Fitting a minibinder to a GntR C-terminal domain

How should a small protein cover a helical surface where oily side chains lie next to charged ones? Burying leucine, valine and methionine is generally favorable, but a charge that loses its surrounding water needs a partner in return. The site considered here, on a GntR C-terminal domain-containing protein from Streptomyces, presents both kinds of residue.

The target sequence is: MRDLADVRSVIEPPAAHRVALHRTEQDLHALQTALAAKARAHTHSSADAAEADASFHRTPFNTTGNDMLARMDLLLEPGLRVRDRVVHAHEQIDDPVPSHRAVLDAVRDQDPARAEIAMLDLLAKAVHDLDQVTRAPDSARRP

The 65-residue starting binder is: SHLTPRQMDEQVEIAREFIVQARRNGDDAGARRLVRVFTPYLRSLARESGDPHPARRTAPLRRAL

Predicted complex (target, then binder):
């Protein structure tokens, strides 16, 4: 869903920038916990992987103390559910841990420029992975 | 899951608030960009939820300019 990716690319990298500037130890612990859950779910359950991914991406919005940023989570949630149905209907996606760890590391190091770039890269990989999954059926495209 | 008409209106209202905030900040170009980015996303959600008039559903976004 390209429309979702465009919205995410406008709002999530600035959110990652902000959480790197303002993170508490509690914020960092929440990201670490969500990343560990993603790692466990990736090899075990696609439903648990989707929930862990949602938890990771909600943390910057929920911990900034900005009411407008918290509402970004509400805006994205329906689109993420639609994407998850598409992903669930297809084959496994590549290991998401390295791209998400890059975001976590930048936030831990309080490096907002690196956090923003890492989130952009994460979102670009997600688009690429989704294109690969959906193109397998499309490679037999009809007339 | 499909959104009810009320839930869809809530999504549109959230998006409208971002546009209004950009305008309050004096960022008119940013407000126009948000309309361009949010409109196709919200129309897609409305369409997936069975809305017969997705373009009408998203009209409040442009009116926020």
């Amino acid at each position: 869903m390209r429309d979702l990716a465009d919205v995410r690319s406008v709002i999530e990298p600035p959110a990652a920038h902000r959480v790197a500037l303002h993170r508490t130890e509690q914020d960092l612990h929440a990201l670490q916990t969500a990343l560990a859950a993603k790692a466990r779910a990736h090899t075990h359950s696609s439903a648990d992987a989707a929930e862990a991914d949602a938890s990771f991406h909600r943390t910057p919005f929920n911990t900034t103390g900005n009411d407008m940023l918290a509402r970004m989570d509400l805006l994205l949630e329906p689109g993420l559910r639609v994407r998850d149905r598409v992903v669930h209907a297809h084959e496994q996606i590549d290991d998401p841990v390295p791209s998400h760890r890059a975001v976590l590391d930048a936030v831990r190091d309080q490096d907002p420029a690196r956090a923003e770039i890492a989130m952009l890269d994460l979102l670009a990989k997600a688009v690429h992975d989704l294109d690969q999954v959906t193109r397998a059926p499309d490679s037999a495209r009809r007339p | 899951s499909h959104l009810t008409p009320r839930q869809m209106d809530e999504q549109v209202e959230i998006a409208r608030e971002f546009i209004v905030q950009a305008r309050r900040n004096g960022d008119d170009a940013g407000a126009r960009r948000l309309v361009r980015v949010f409109t196709p996303y919200l129309r897609s959600l409305a369409r997936e939820s069975g809305d017969p008039h997705p373009a009408r559903r998203t009209a409040p976004l442009r009116r926020a300019l």

Every structure and every verdict on binding comes from computation, not measurement. Each round makes one or two swaps in the running best, initially the starting binder, and is judged against it.

Round 1 makes the swap Tyr41→Gln in the binder's second helix. The tyrosine lies against target Met1, Asp3, Leu4, Val7, Leu75 and Gly79, and hydrogen bonds to the backbone of the last two. Predicted affinity decreases sharply, and the swap is dropped. The model cannot place the variant reliably, so its contacts are unknown. Glutamine probably cannot replace a broad ring that spans separate stretches of the target.

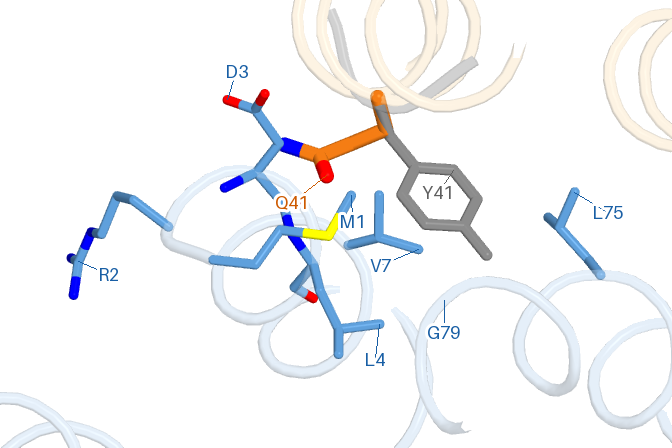
Tyr41→Gln, laid onto the earlier pose, with the old side chain gray, the new one orange, and target residues including Leu4, Val7 and Leu75 blue. Dashes in these pictures mark polar contacts in a single prediction; some don't hold up in repeat predictions, and the text doesn't count them.

Round 2 tries Phe38→Asn on the same helix, where the phenylalanine touches target Val7 and Leu75. By the model, this variant is far less likely to bind, so Phe38 stays. Asparagine reaches only Val7, and a small polar amide is presumably a poor cover for these hydrocarbon side chains.

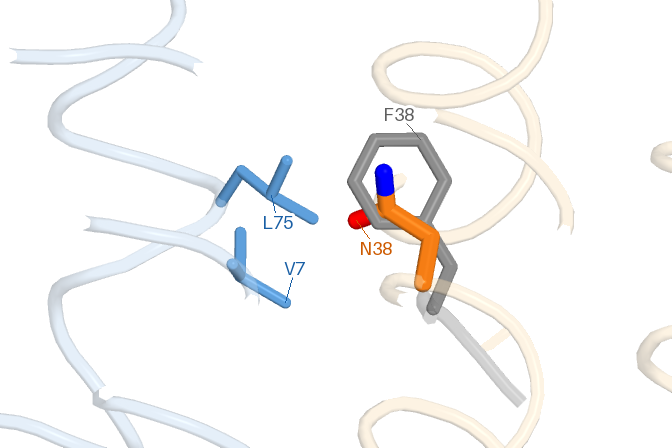
Phe38→Asn beside target Val7 and Leu75.

Round 3 combines Ala15→Asp in the first helix with Pro40→Ala in the second. Ala15 rests on target Leu75, while Pro40 only grazes target Asp3. There is a large decrease in predicted affinity, and both swaps are discarded. No dependable pose emerges. Pressing a carboxylate against leucine is the likelier cause, although neither swap is tested alone.

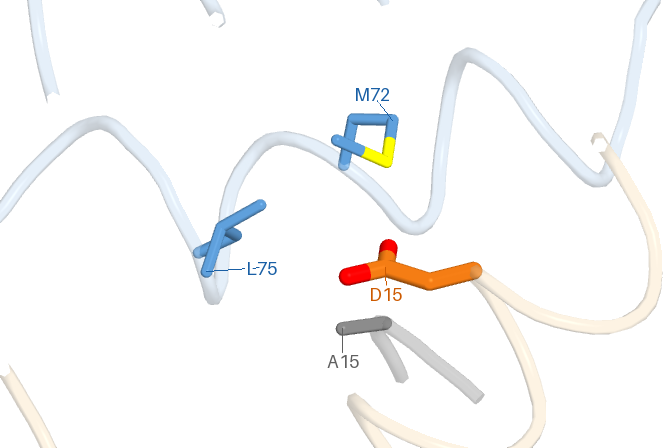
Ala15→Asp with target Met72 and Leu75.

In round 4, Glu17→Thr replaces a first-helix residue that touches target Met68 and forms a salt bridge with target Arg71. Predicted affinity is essentially unchanged, and Glu17 remains. Threonine keeps the Met68 contact without the bridge, suggesting that this charge pair contributes little.

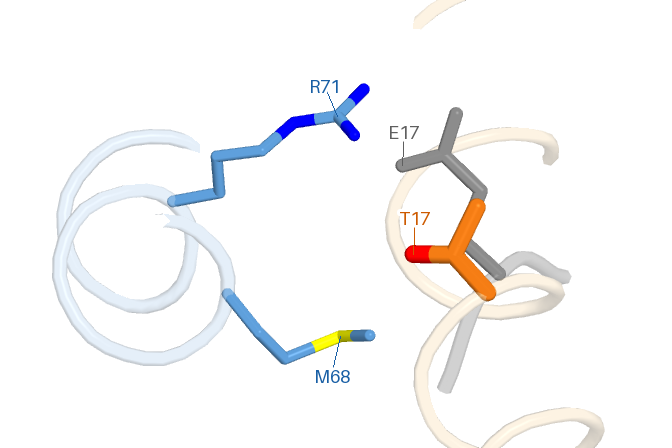
Glu17→Thr near target Met68 and Arg71.

Round 5 tests Leu3→Ile in the binder's opening loop, where leucine leans on target Pro78. The model finds the variant about as likely to bind, and it is not adopted. Isoleucine meets the same proline, which apparently accepts either isomer.

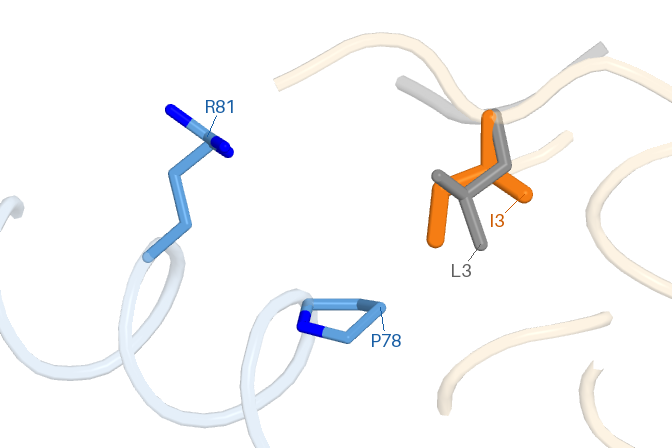
Leu3→Ile with target Pro78 and Arg81.

Round 6 brings Ser44→Ala to the second helix, where serine just brushes target Met1 and Asp3. Predicted affinity holds about level, leaving the starting binder as the running best. Alanine still skims Asp3, and the lost hydroxyl seems to have had little to do.

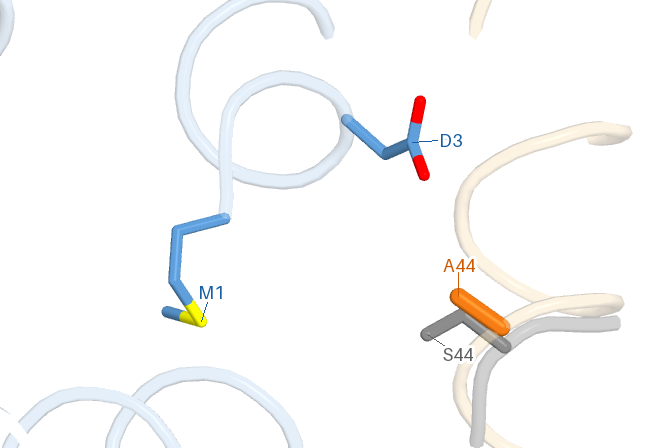
Ser44→Ala next to target Met1 and Asp3.

Round 7 makes Gln7→Arg at a first-helix position with no lasting contact to the target. Predicted affinity increases, and this becomes the running best. The arginine forms a salt bridge with target Glu77. Its length and positive charge probably recruit a partner that glutamine could not hold.

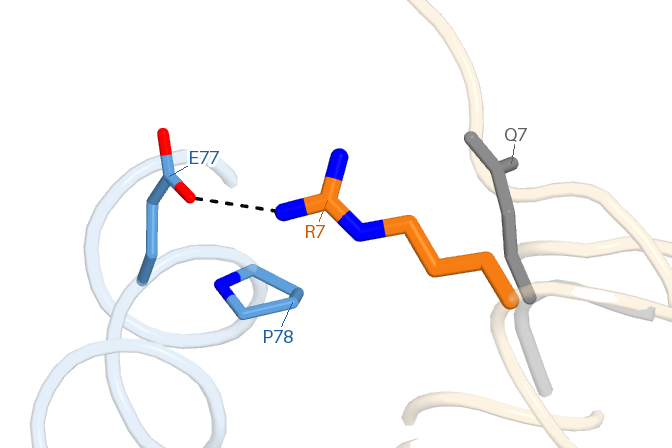
Gln7→Arg with target Glu77 and Pro78.

Round 8 moves one turn along the helix for Gln11→Met. The glutamine hydrogen bonds to the backbone of target Leu74 and contacts target Leu75 and Pro78. The variant is more likely to bind, by the model, so Met11 joins Arg7 in the running best. Methionine keeps Leu75 and Pro78 but gives up the hydrogen bond. Elsewhere, binder Leu42 now reaches Leu75, while binder Glu48 loses a salt bridge to target Arg85. A flexible nonpolar chain seems to suit this oily patch well enough to outweigh the polar losses.

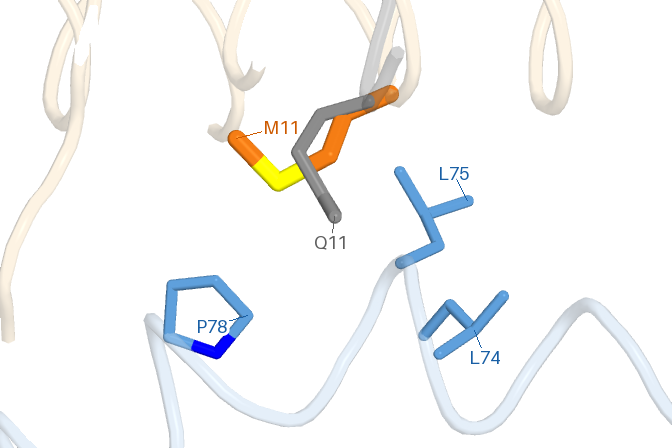
Gln11→Met against target Leu74, Leu75 and Pro78.

Round 9 tries Phe38→Leu, replacing a ring that now touches target Val7, Met72 and Leu75. Predicted affinity decreases, and the swap is set aside. Leucine retains only Val7, and binder Leu42 comes away from Leu75. Taken with the asparagine result, this suggests that the position needs reach as well as nonpolar character.

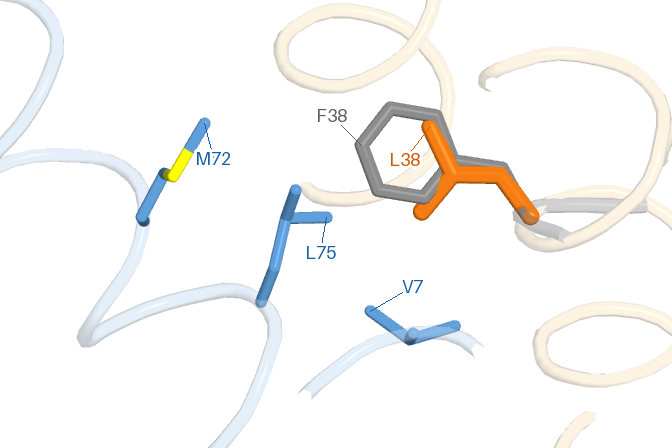
Phe38→Leu among target Val7, Met72 and Leu75.

Round 10 reverses a charge with Glu17→Arg, where the glutamate pairs with target Arg71. Predicted affinity hardly moves, and the running best stands. The new arginine sits close to the like charge of Arg71. Surrounding water may soften repulsion here, just as it would soften attraction.

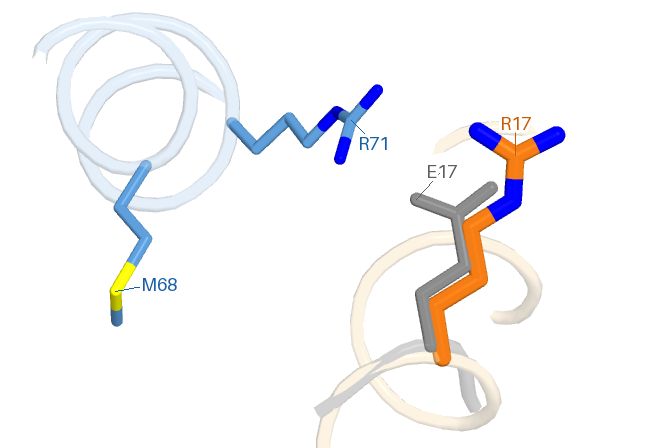
Glu17→Arg beside target Met68 and Arg71.

Round 11 pairs Ser1→Ala with Ile14→Glu. Ser1, at the binder's tip, has glancing contact with target Arg81 and Arg85, while Ile14 in the first helix lies across target Arg71, Leu74 and Leu75. The model rates the pair less likely to bind, and neither is kept. Ala1 has no stable contact. Glu14 gains a salt bridge to Arg71 but leaves both leucines. Binder Tyr41 also loses a backbone hydrogen bond to target Leu76, and binder Leu42 loses Leu75. The lost nonpolar contact plausibly outweighs the new bridge, though the two swaps cannot be separated.

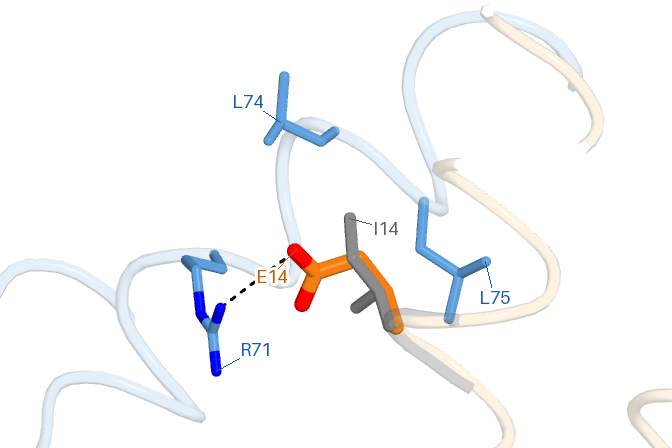
Ile14→Glu with target Arg71, Leu74 and Leu75.

In round 12, Val37→Ala changes a second-helix residue seated against target Asp6, Val7 and Val10. A decrease in predicted affinity follows, so valine stays. Alanine still touches both valines but not Asp6, and binder Leu34 replaces binder Arg33 against Val10. A lone methyl group probably underfills the space.

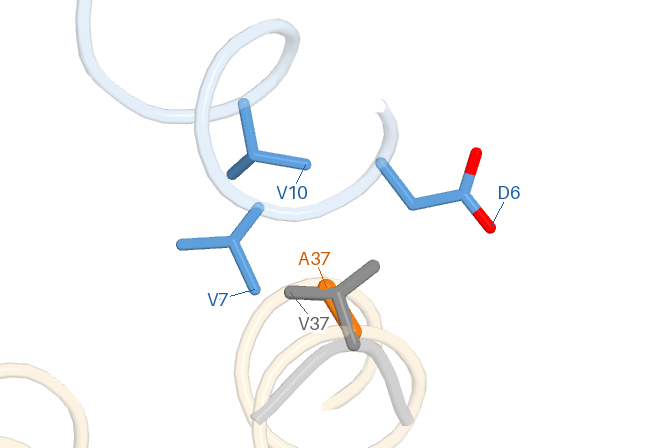
Val37→Ala facing target Asp6, Val7 and Val10.

Round 13 makes Phe18→Trp in the first helix and Val35→Phe in the second. Phe18 contacts target Met68, Leu69 and Met72, whereas Val35 has no consistent partner on the target. Predicted affinity increases, and both swaps enter the running best. Tryptophan keeps those contacts, adds target Ile11 and hydrogen bonds to the Met68 backbone, although binder Leu42 slips off target Leu75. Phe35 finds no steady partner either. The larger ring with its NH donor is the natural explanation, but an indirect effect of Phe35 cannot be excluded.

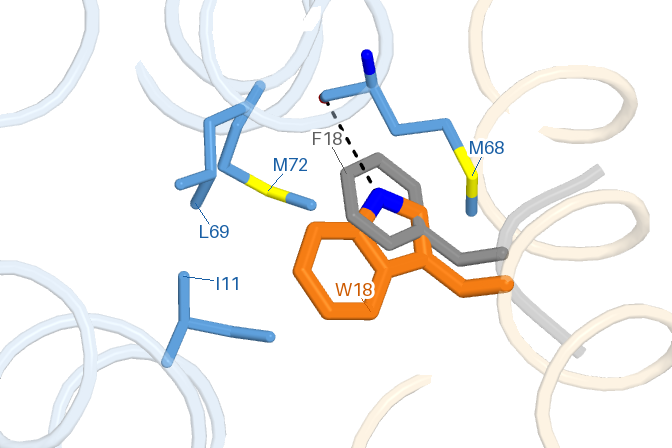
Phe18→Trp with target Ile11, Met68, Leu69 and Met72.

Round 14 tests Val37→Arg, again at the valine that meets target Asp6, Val7 and Val10. By the model, binding becomes much less likely, and the swap is rejected. Arginine touches Asp6 without forming a salt bridge and keeps Val10, but it loses Val7, and binder Arg33 leaves Val10. Together with alanine, it points to a snug space for a medium-sized nonpolar group.

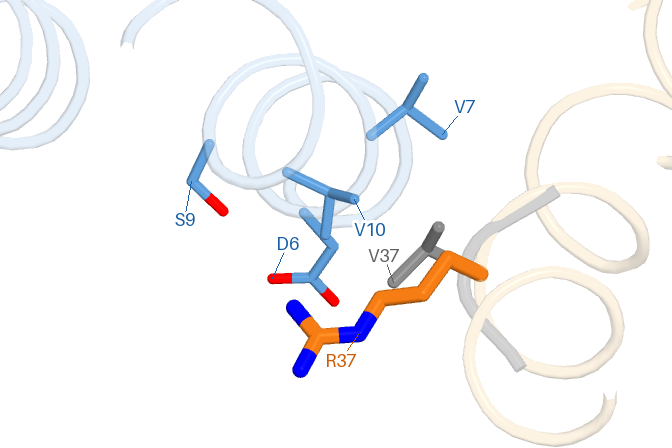
Val37→Arg near target Asp6, Val7, Ser9 and Val10.

Round 15 introduces Glu17→Tyr in place of the glutamate bridged to target Arg71. Predicted affinity decreases steeply, so Glu17 is retained. Tyrosine settles on target Met68, while binder Trp18 loses its hydrogen bond to that residue and binder Gln21 loses contact with it. Binder Arg33 also leaves target Val10. Since threonine and arginine were tolerated, albeit before Trp18 arrived, crowding by the rigid ring is a likelier cause than the missing bridge.

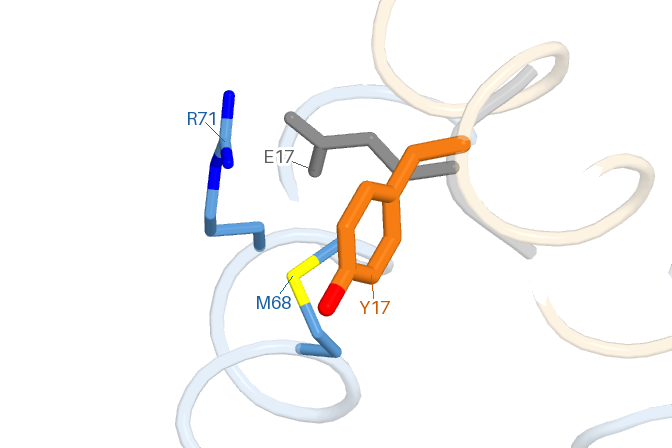
Glu17→Tyr alongside target Met68 and Arg71.

Round 16 tries Met11→Val, where methionine spans target Leu75 and Pro78. The variant is less likely to bind, by the model, and Met11 stays. Valine reaches only Leu75, while binder Phe38 loses target Met72 and binder Arg33 loses target Val10. Length seems to matter here, since both glutamine and methionine could reach the proline.

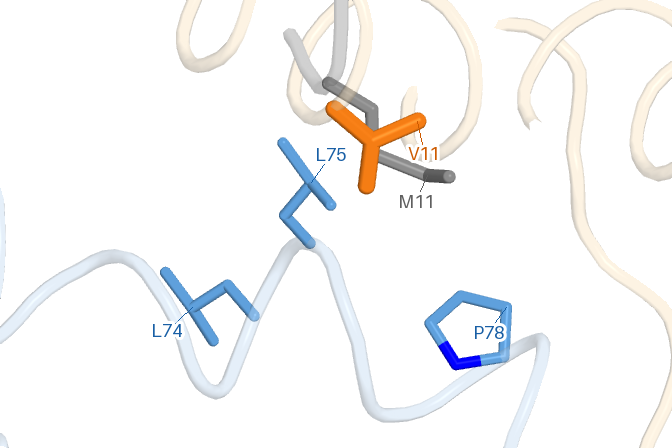
Met11→Val with target Leu74, Leu75 and Pro78.

Round 17 combines Tyr41→Glu and Leu45→Met in the second helix. The tyrosine contacts target Asp3, Leu4, Val7, Leu75 and Gly79, with hydrogen bonds to the backbone of Leu75, Leu76 and Gly79. Leu45 rests on target Pro78. Predicted affinity decreases greatly, and both swaps are dropped. The variant has no trustworthy pose. Loss of the tyrosine is the probable cause, given round 1, though Met45 may contribute.

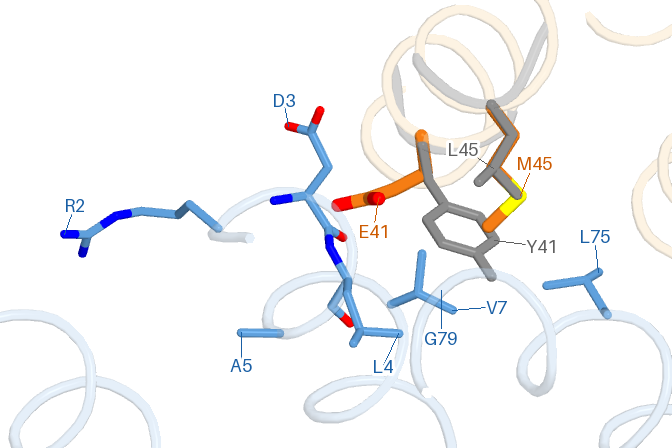
Tyr41→Glu and Leu45→Met, laid onto the earlier pose, with target residues including Asp3, Leu4, Val7, Leu75 and Gly79.

The best design overall is that of round 13, carrying Gln7→Arg, Gln11→Met, Phe18→Trp and Val35→Phe. Its predicted affinity is far above that of the starting binder, and its interface is modelled with confidence.

Its sequence is: SHLTPRRMDEMVEIAREWIVQARRNGDDAGARRLFRVFTPYLRSLARESGDPHPARRTAPLRRAL

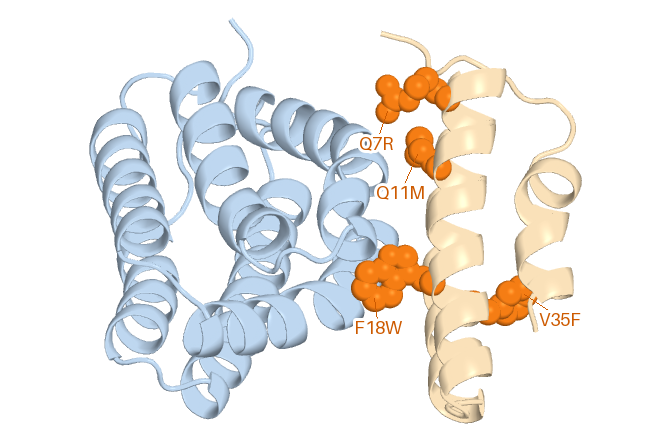
The final complex, with the target pale blue, the binder pale orange and the side chains that differ from the start as orange spheres.

For this target, the predictions favor two helices that present a nonpolar face built around aromatic rings. Binder Tyr41 joins broad contact to backbone hydrogen bonds, and Phe38 spans target Val7, Met72 and Leu75. Binder Trp18, tested only together with Phe35, covers the patch around target Met68. Around these, the predictions favor a long nonpolar chain at binder position 11, a valine-sized one at 37, and probably nonpolar residues at 14 and 15. Arginine is favored at 7, although its bridge to target Glu77 is not among the final model's contacts.

Binder positions 3 and 44 tolerate the conservative swaps tried, and 17 tolerates either charge. The predictions disfavor polar or charged groups on the nonpolar face, shorter side chains at 11, 37 or 38, and a bulky ring at 17 beside Trp18.